Side-chain requirements for a nanobody against an ASCH domain

The site on this target, an ASCH domain-containing protein from the Terrabacteria group, mixes charged and greasy chemistry across strands, helices and loops. Acidic side chains lie among valines and isoleucines, with an arginine nearby, so a binder has to cover nonpolar surface without stranding the charges beside it. All structures and outcomes described here are computed, and none comes from an experiment.

Target sequence: MSGVYERWRFGTDNDKLVKLVLNGDKRATTSLYDEYVTNNEKVPKVGDRSIILFDDGRDACLIENVEVIVTEFKNITEDLAFIEGEGDKSLAYYRDEHIRIFKSIDTNFCDESKVVFEVFKVVEKYDF

Starting nanobody (VHH) sequence: EVQLVESGGGLVQAGGSLRLSCVASGITIGSRAMAWYRQPPGNERDWVATIWGDSTQYADSVKGRFTVSRDNAKNTLYLQMNSLEPEDTATYYCWDIRNDIWGQGTLVTVSS

A model of the two together, with the target as the first chain:
């Protein structure tokens, strides 16, 4: 592996979210579509692999995307919020957290804003 | 407990149509996030289509030819496949994303 895999952290509460990924509760992540456009980055696709890091820079796990949904924020359903697996896994929690986070990135964020919802599986957990 | 059973596969000529069914037990399909995948012979599984709530999304290779839908009275997910091409030959699987449960698959063979 010559460094092909993208390496990244969650935006806030990273190590808490990494633990949720490692224990199987968190199976998806949501990002703003416009961030990919603004940064001239490819939108994630099914089959893409990446490494999630702890805050201290150690590798936590290798993940592989098994579903990628590009849709307006208002179309995220209770079922998708449960799959993302944060907090009590409710749609209310999902919406409150992501509105807060996304408005801090884009003050124009609204229900019609496009998001990228990536469902993933953990391919390998690293020793930690 | 939760089981998904696909059916409706078979041999069809290029240009033909098939409708696949995925009958669920142990859950109510309702508005759940469900997907269709296919595995061509000797290849990995490829995403085909996803339905969640009233929303749908399709792979570029099938867009305009395939339609995912559901009949909640029959607790069944459907994949209507039109204008079939030999490249559509694969075993088709349905997936309950929330429970991470896959069906056993149904084989579709498209002959030229």
């Amino acid at each position: 592996m010559s460094g092909v895999y993208e390496r990244w952290r969650f935006g806030t509460d990273n190590d808490k979210l990494v633990k949720l990924v490692l224990n199987g509760d968190k199976r998806a992540t949501t990002s703003l579509y416009d961030e990919y456009v603004t940064n001239n980055e490819k939108v994630p696709k099914v089959g893409d692999r990446s490494i999630i890091l702890f805050d201290d820079g150690r590798d936590a796990c290798l993940i592989e995307n098994v579903e990628v949904i590009v849709t307006e924020f208002k179309n995220i359903t209770e079922d998708l919020a449960f799959i993302e697996g944060e907090g009590d896994k409710s749609l209310a929690y999902y919406r409150d957290e992501h509105i807060r986070i996304f408005k801090s990135i884009d003050t124009n964020f609204c229900d019609e804003s496009k998001v990228v919802f990536e469902v993933f599986k953990v391919v390998e957990k690293y020793d930690f | 407990e939760v089981q998904l059973v696909e059916s409706g596969g078979g041999l069809v000529q290029a240009g033909g149509s098939l409708r696949l069914s995925c009958v669920a037990s142990g859950i109510t399909i309702g508005s759940r996030a469900m997907a269709w995948y296919r595995q061509p012979p000797g290849n990995e599984r490829d995403w085909v289509a996803t339905i969640w709530g009233d929303s749908t999304q399709y792979a570029d290779s099938v867009k305009g030819r395939f339609t995912v839908s559901r009949d909640n009275a029959k607790n069944t997910l459907y994949l209507q496949m039109n204008s079939l091409e030999p490249e559509d030959t694969a075993t088709y699987y349905c997936w309950d994303i929330r429970n991470d449960i896959w069906g056993q698959g149904t084989l579709v063979t498209v002959s030229s």

Residues are numbered sequentially along each chain, not by an antibody scheme. In the starting model, the binder's framework residues Y37 and W47, together with T50 of CDR2, hydrogen-bond to the target strand carrying V66 and E67. Also in CDR2, W52 lies against target I69, T71 and L80. The backbone of A33 in CDR1 bonds to target D79. In CDR3, the backbones of I97 and R98 bond to target R27, and the R98 side chain pairs with target E78 and D79. Each trial mutates the best design so far, called the parent.

Trial 1 introduces S55Q/W95Y, and predicted affinity is higher. In CDR2, S55 only grazes target N75, whereas the longer glutamine rests against it and forms a hydrogen bond. In CDR3, tyrosine gives up the tryptophan's packing on target V66 and makes only glancing contacts, while binder Y37 gains a hydrogen bond to target E67. The glutamine's reach is a plausible source of the gain, but neither mutation is tested alone. Both are carried forward.

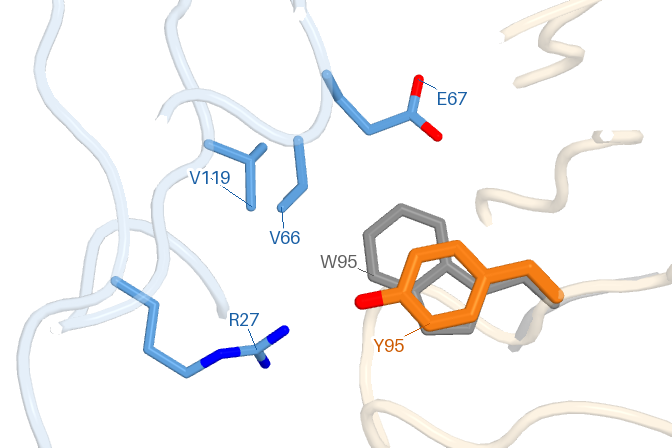
W95Y beside target R27, V66, E67 and V119, with the old side chain in gray, the new one in orange and target residues in blue. Here and below, any dashes link polar atoms that lie close in one sampled model; a bond that most other predictions lack is treated as absent in the text.

In trial 2, I97L leaves predicted binding about the same. Leucine preserves the backbone bond to target R27 and the packing on I83, but no longer reaches target E67 or V119. Binder R98 also loses its salt bridge to target E78, while A33 settles against target D79. Either isomer appears to serve here, and the parent is unchanged.

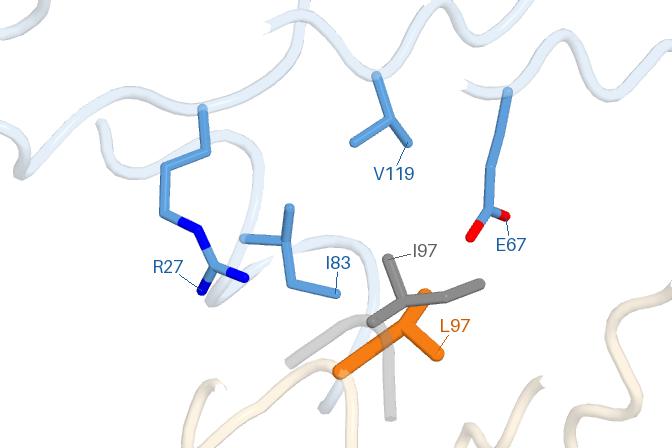
I97L with target R27, E67, I83 and V119.

Trial 3 tests W52F, which is expected to hurt. Phenylalanine still covers target I69, T71 and L80, but it has no ring NH to donate to the backbone of target N75. The salt bridge between binder R98 and target D79 disappears too. These polar losses may account for the decline in this background, and the parent keeps W52.

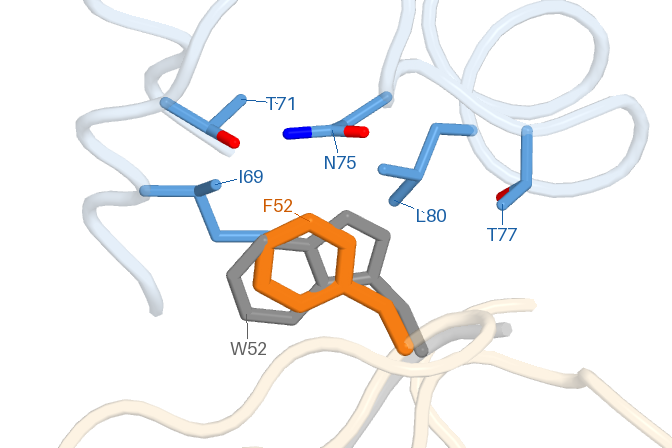
W52F among target I69, T71, N75, T77 and L80.

A35G, in trial 4, has no appreciable effect in silico. This CDR1 position sits at the margin of target E67 with or without its methyl group, which evidently contributes little to the interface. The mutation is not retained.

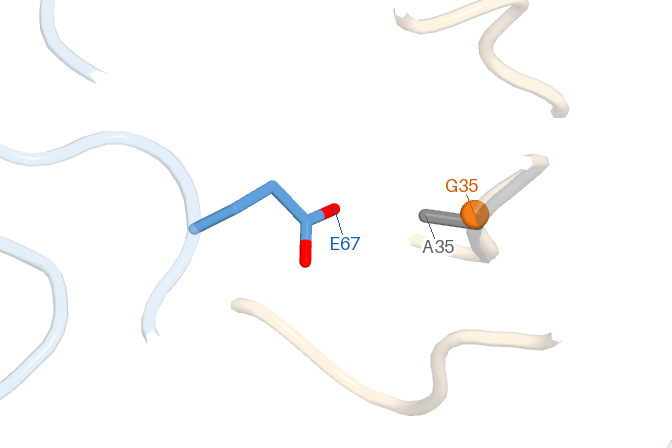
A35G near target E67.

Trial 5 combines A33R/W52D, and predicted binding is much weaker. The model cannot place this variant reliably, so its contacts are unknown. In the parent, A33 is close enough to target D79 for a backbone bond, and W52 covers a largely nonpolar patch. Arginine may crowd the first site and aspartate may bring an unwelcome charge to the second, but the effects cannot be separated. Both are discarded.

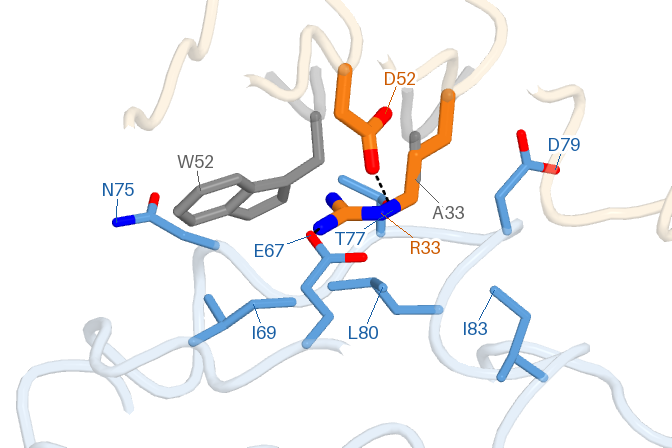
A33R and W52D with target E67, I69, N75, D79 and L80.

In trial 6, W52F/I97L/D100E outperforms the parent in silico. At CDR3 position 100, aspartate scarcely meets target R27, while glutamate, one methylene longer, lies against it and forms a salt bridge. F52 now touches target N75 and T77 as well as I69, T71 and L80, and L97 keeps its hold on target R27 and I83. Because W52F alone is unfavorable and I97L alone is neutral, the new salt bridge is the likeliest explanation, although the mutations may depend on one another. All three enter the parent.

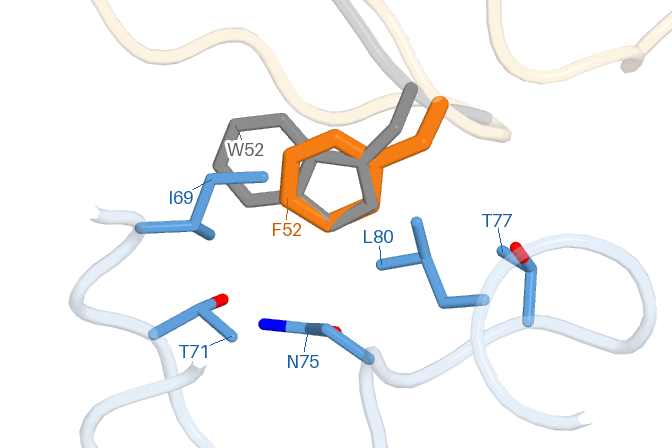
W52F, one of this trial's mutations, with target I69, T71, N75, T77 and L80.

Trial 7 makes Q57M in CDR2 and is predicted to destabilize the complex severely. Methionine keeps the glutamine's contact with target I69 but cannot reproduce its hydrogen bond to the backbone of target V70. Packing also falls away between binder W47 and target V68, T50 and target I69, and A33 and target D79. A long nonpolar side chain here may disturb how its neighbors sit, though the contacts do not establish the cause. The parent stands.

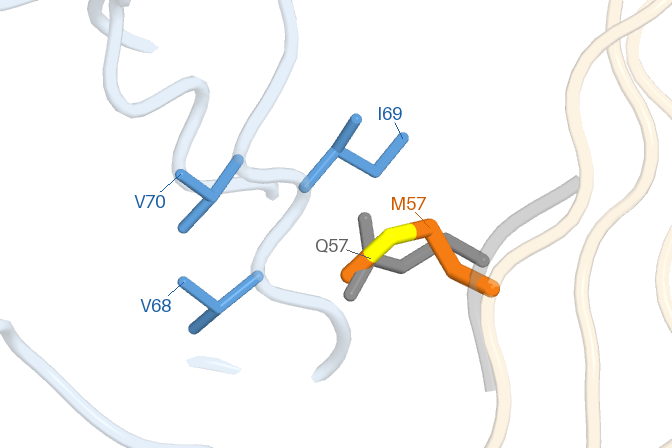
Q57M alongside target V68, I69 and V70.

With T50R in trial 8, predicted affinity is essentially unchanged. Arginine replaces the threonine's hydrogen bond to target E67 with a salt bridge and still touches target I69. Elsewhere, small gains and losses of packing seem to cancel. A charged partner for this glutamate offers no evident advantage over a hydroxyl, and T50 stays.

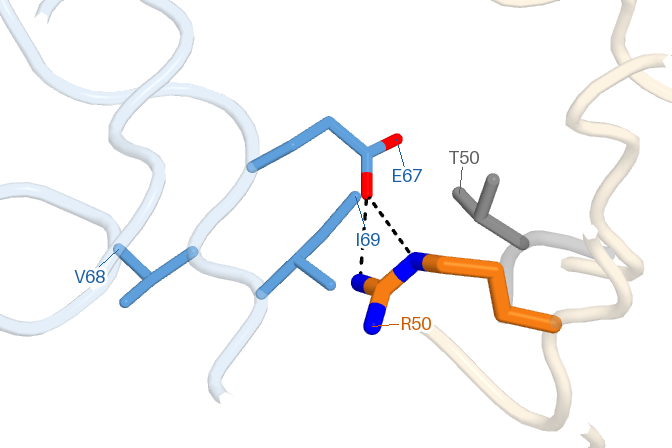
T50R with target E67, V68 and I69.

Trial 9 tests Q57A, which is expected to help. Alanine also forfeits the bond to the backbone of target V70, yet it stays in contact with target I69, and binder W47 now packs there too. The missing hydrogen bond therefore cannot by itself explain the methionine result. Size seems more important, with a short side chain perhaps letting the binder settle against the strand. A57 is carried forward.

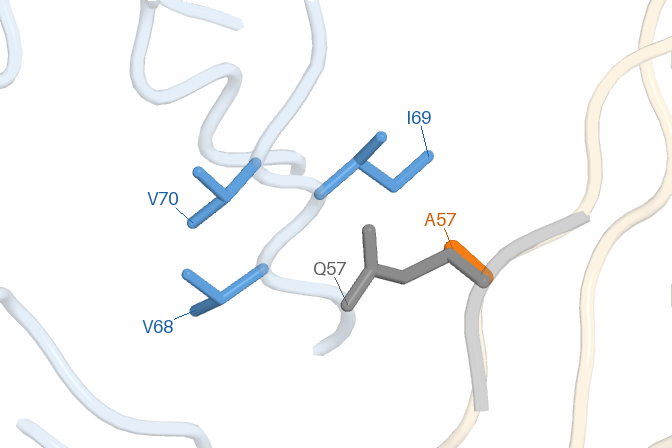
Q57A alongside target V68, I69 and V70.

S31R, in trial 10, neither raises nor lowers predicted affinity noticeably. Neither serine nor arginine makes a lasting target contact from this CDR1 position, so the added charge apparently finds no partner despite the acidic site. The parent keeps S31.

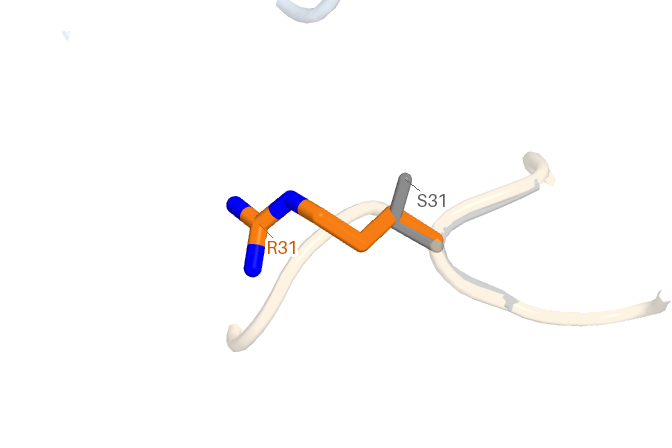
S31R, with no target residue close enough to be drawn.

In trial 11, Y95D underperforms badly in silico. In the current parent, Y95 hydrogen-bonds to target R27. Aspartate could in principle pair with that arginine, but it makes no persistent target contact. It is probably too short, and it replaces a large ring with a charge near target E67. The mutation is dropped.

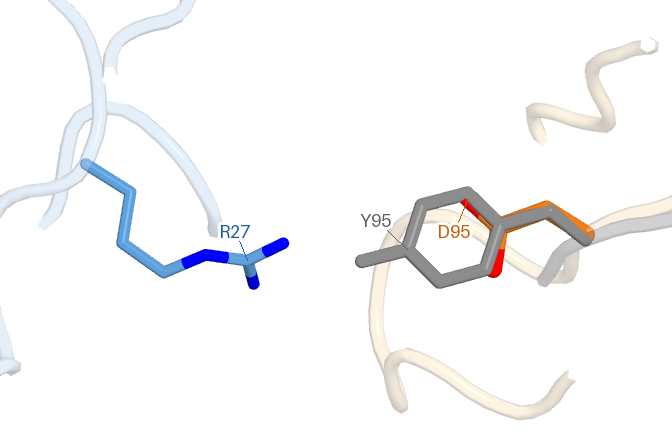
Y95D with target R27.

Trial 12 introduces T50P, and predicted affinity is far lower. Proline packs against target E67 and I69 but lacks the hydrogen bond to E67. Binder W47 also loses contact with target V68 and I69, and framework residue E44 loses its salt bridge to target K121. Threonine and arginine can both donate to the glutamate, which suggests a need for a donor, although proline may also distort the binder's backbone. T50 is retained.

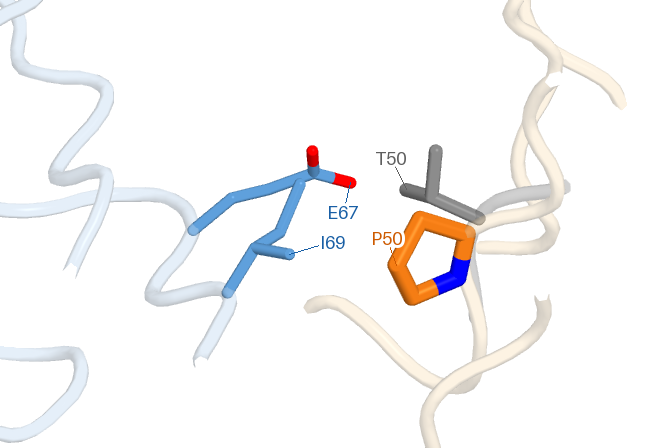
T50P with target E67 and I69.

Y95W/R98K, in trial 13, is expected to hurt substantially. Restoring tryptophan removes the hydrogen bond to target R27 and leaves only a faint contact with target E67. Lysine keeps the backbone bond to R27 and the packing on target D79 and F82, but forms no salt bridge with D79 despite its charge. The broader guanidinium group of arginine may suit that geometry better. Either loss could drive the result, and neither mutation is kept.

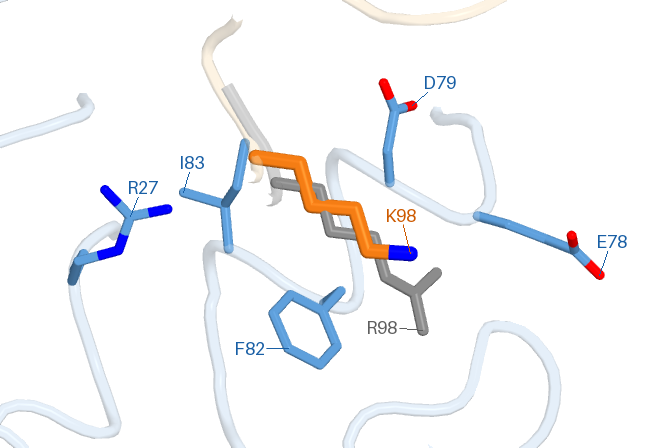
R98K with target R27, E78, D79, F82 and I83.

Trial 14 pairs F52M/E100Q, and predicted binding is weaker. Methionine touches target I69 and T77 but leaves T71, N75 and L80, which the ring covers. Glutamine still lies against target R27 but has no charge for a salt bridge, and binder Q55 loses its bond to target N75. Reduced coverage and the lost ion pair may both contribute. The parent is unchanged.

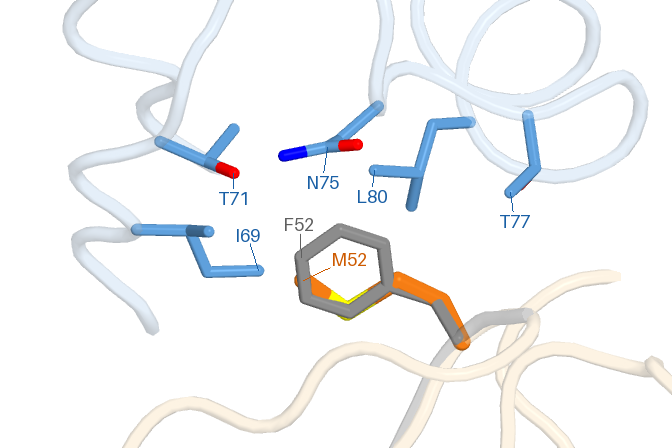
F52M among target I69, T71, N75, T77 and L80.

In trial 15, Y95E/L97V/R98H is predicted to destabilize the complex greatly. No dependable binding arrangement emerges, so only the parent's contacts offer guidance. All three positions bond to target R27 in the parent, with L97 also packing on target I83 and R98 pairing with target D79. Shorter side chains and a more negative CDR3 plausibly undo this cluster, but no single mutation can be blamed. The variant is set aside.

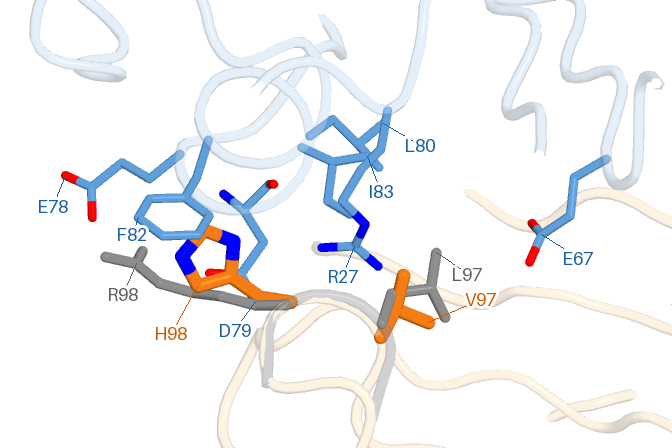
R98H and L97V, laid onto the parent's pose, with target R27, D79, F82 and I83.

Trial 16 makes A33H, which underperforms the parent in silico. Histidine retains the alanine's contacts with target D79, adds packing on target L80 and hydrogen-bonds to target E67. However, binder W47 loses its own bond to E67, and both W47 and T50 come away from target I69. The larger residue seems to gain contacts at the expense of more useful ones, so A33 stays.

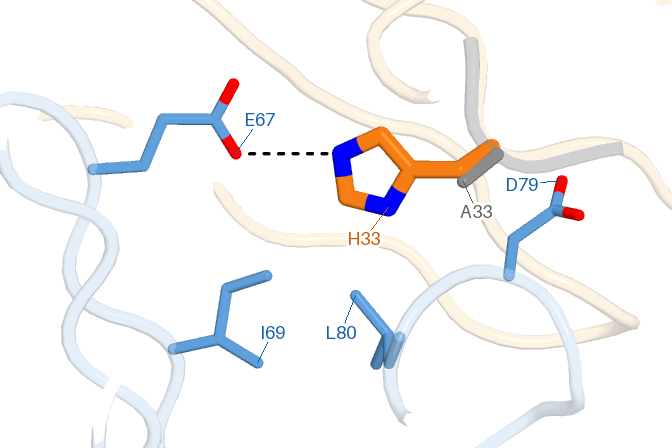
A33H with target E67, I69, D79 and L80.

For L97Y, in trial 17, predicted binding is markedly weaker. Tyrosine still packs on target I83 and reaches target E67 with a hydrogen bond, but the backbone bonds from binder positions 97 and 98 to target R27 are both lost, as is the bond from Q55 to target N75. Since isoleucine and leucine each preserve the R27 bonds, the bulkier ring probably displaces the loop. It is not adopted.

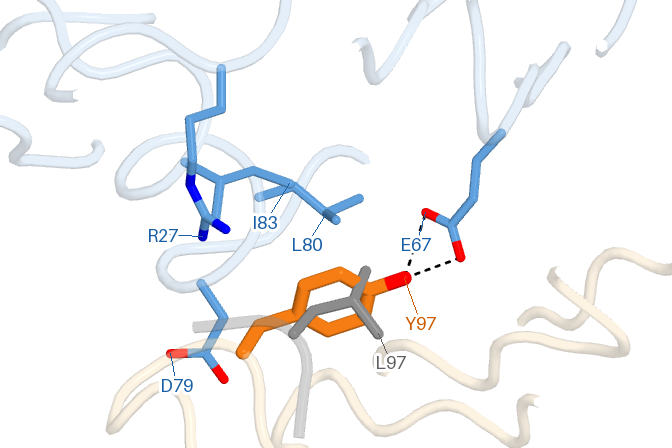
L97Y with target R27, E67, D79, L80 and I83.

The best design is the one from trial 9, which carries W52F/S55Q/Q57A/W95Y/I97L/D100E. Its interface is modelled with confidence, and its predicted binding is much stronger than that of the starting nanobody.

Final sequence: EVQLVESGGGLVQAGGSLRLSCVASGITIGSRAMAWYRQPPGNERDWVATIFGDQTAYADSVKGRFTVSRDNAKNTLYLQMNSLEPEDTATYYCYDLRNEIWGQGTLVTVSS

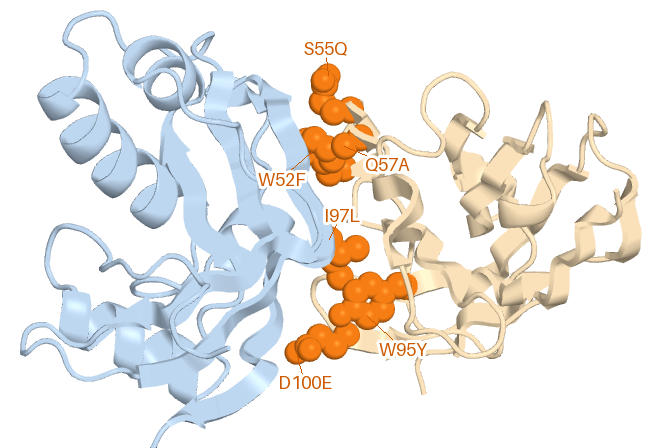
The final complex, with the target in pale blue, the binder in pale orange and side chains that differ from the start as orange spheres.

The predictions favor a binder whose CDR3 surrounds target R27, using tyrosine at 95, the backbone at 97 and 98, and glutamate at 100. Position 97 suits leucine or isoleucine against target I83, and position 98 suits arginine against target D79 and F82. Along the strand, target E67 is met by binder Y37, W47 and a hydrogen-bond donor at 50, either threonine or arginine. The patch around target I69, T71 and L80 favors an aromatic ring at 52, with phenylalanine succeeding only alongside other mutations, and glutamine at 55 reaches target N75. Alanine is preferred at 33 and 57, while the changes tried at 31 and 35 make little difference.

The predictions disfavor aspartate at 95, tyrosine at 97, proline at 50, methionine at 57 and histidine at 33. Replacing R98, neutralizing E100 and removing the ring at 52 also look unfavorable, though these are seen only in combinations. An added contact is not expected to help when it displaces the binder from target R27 or from the strand bearing E67 and I69.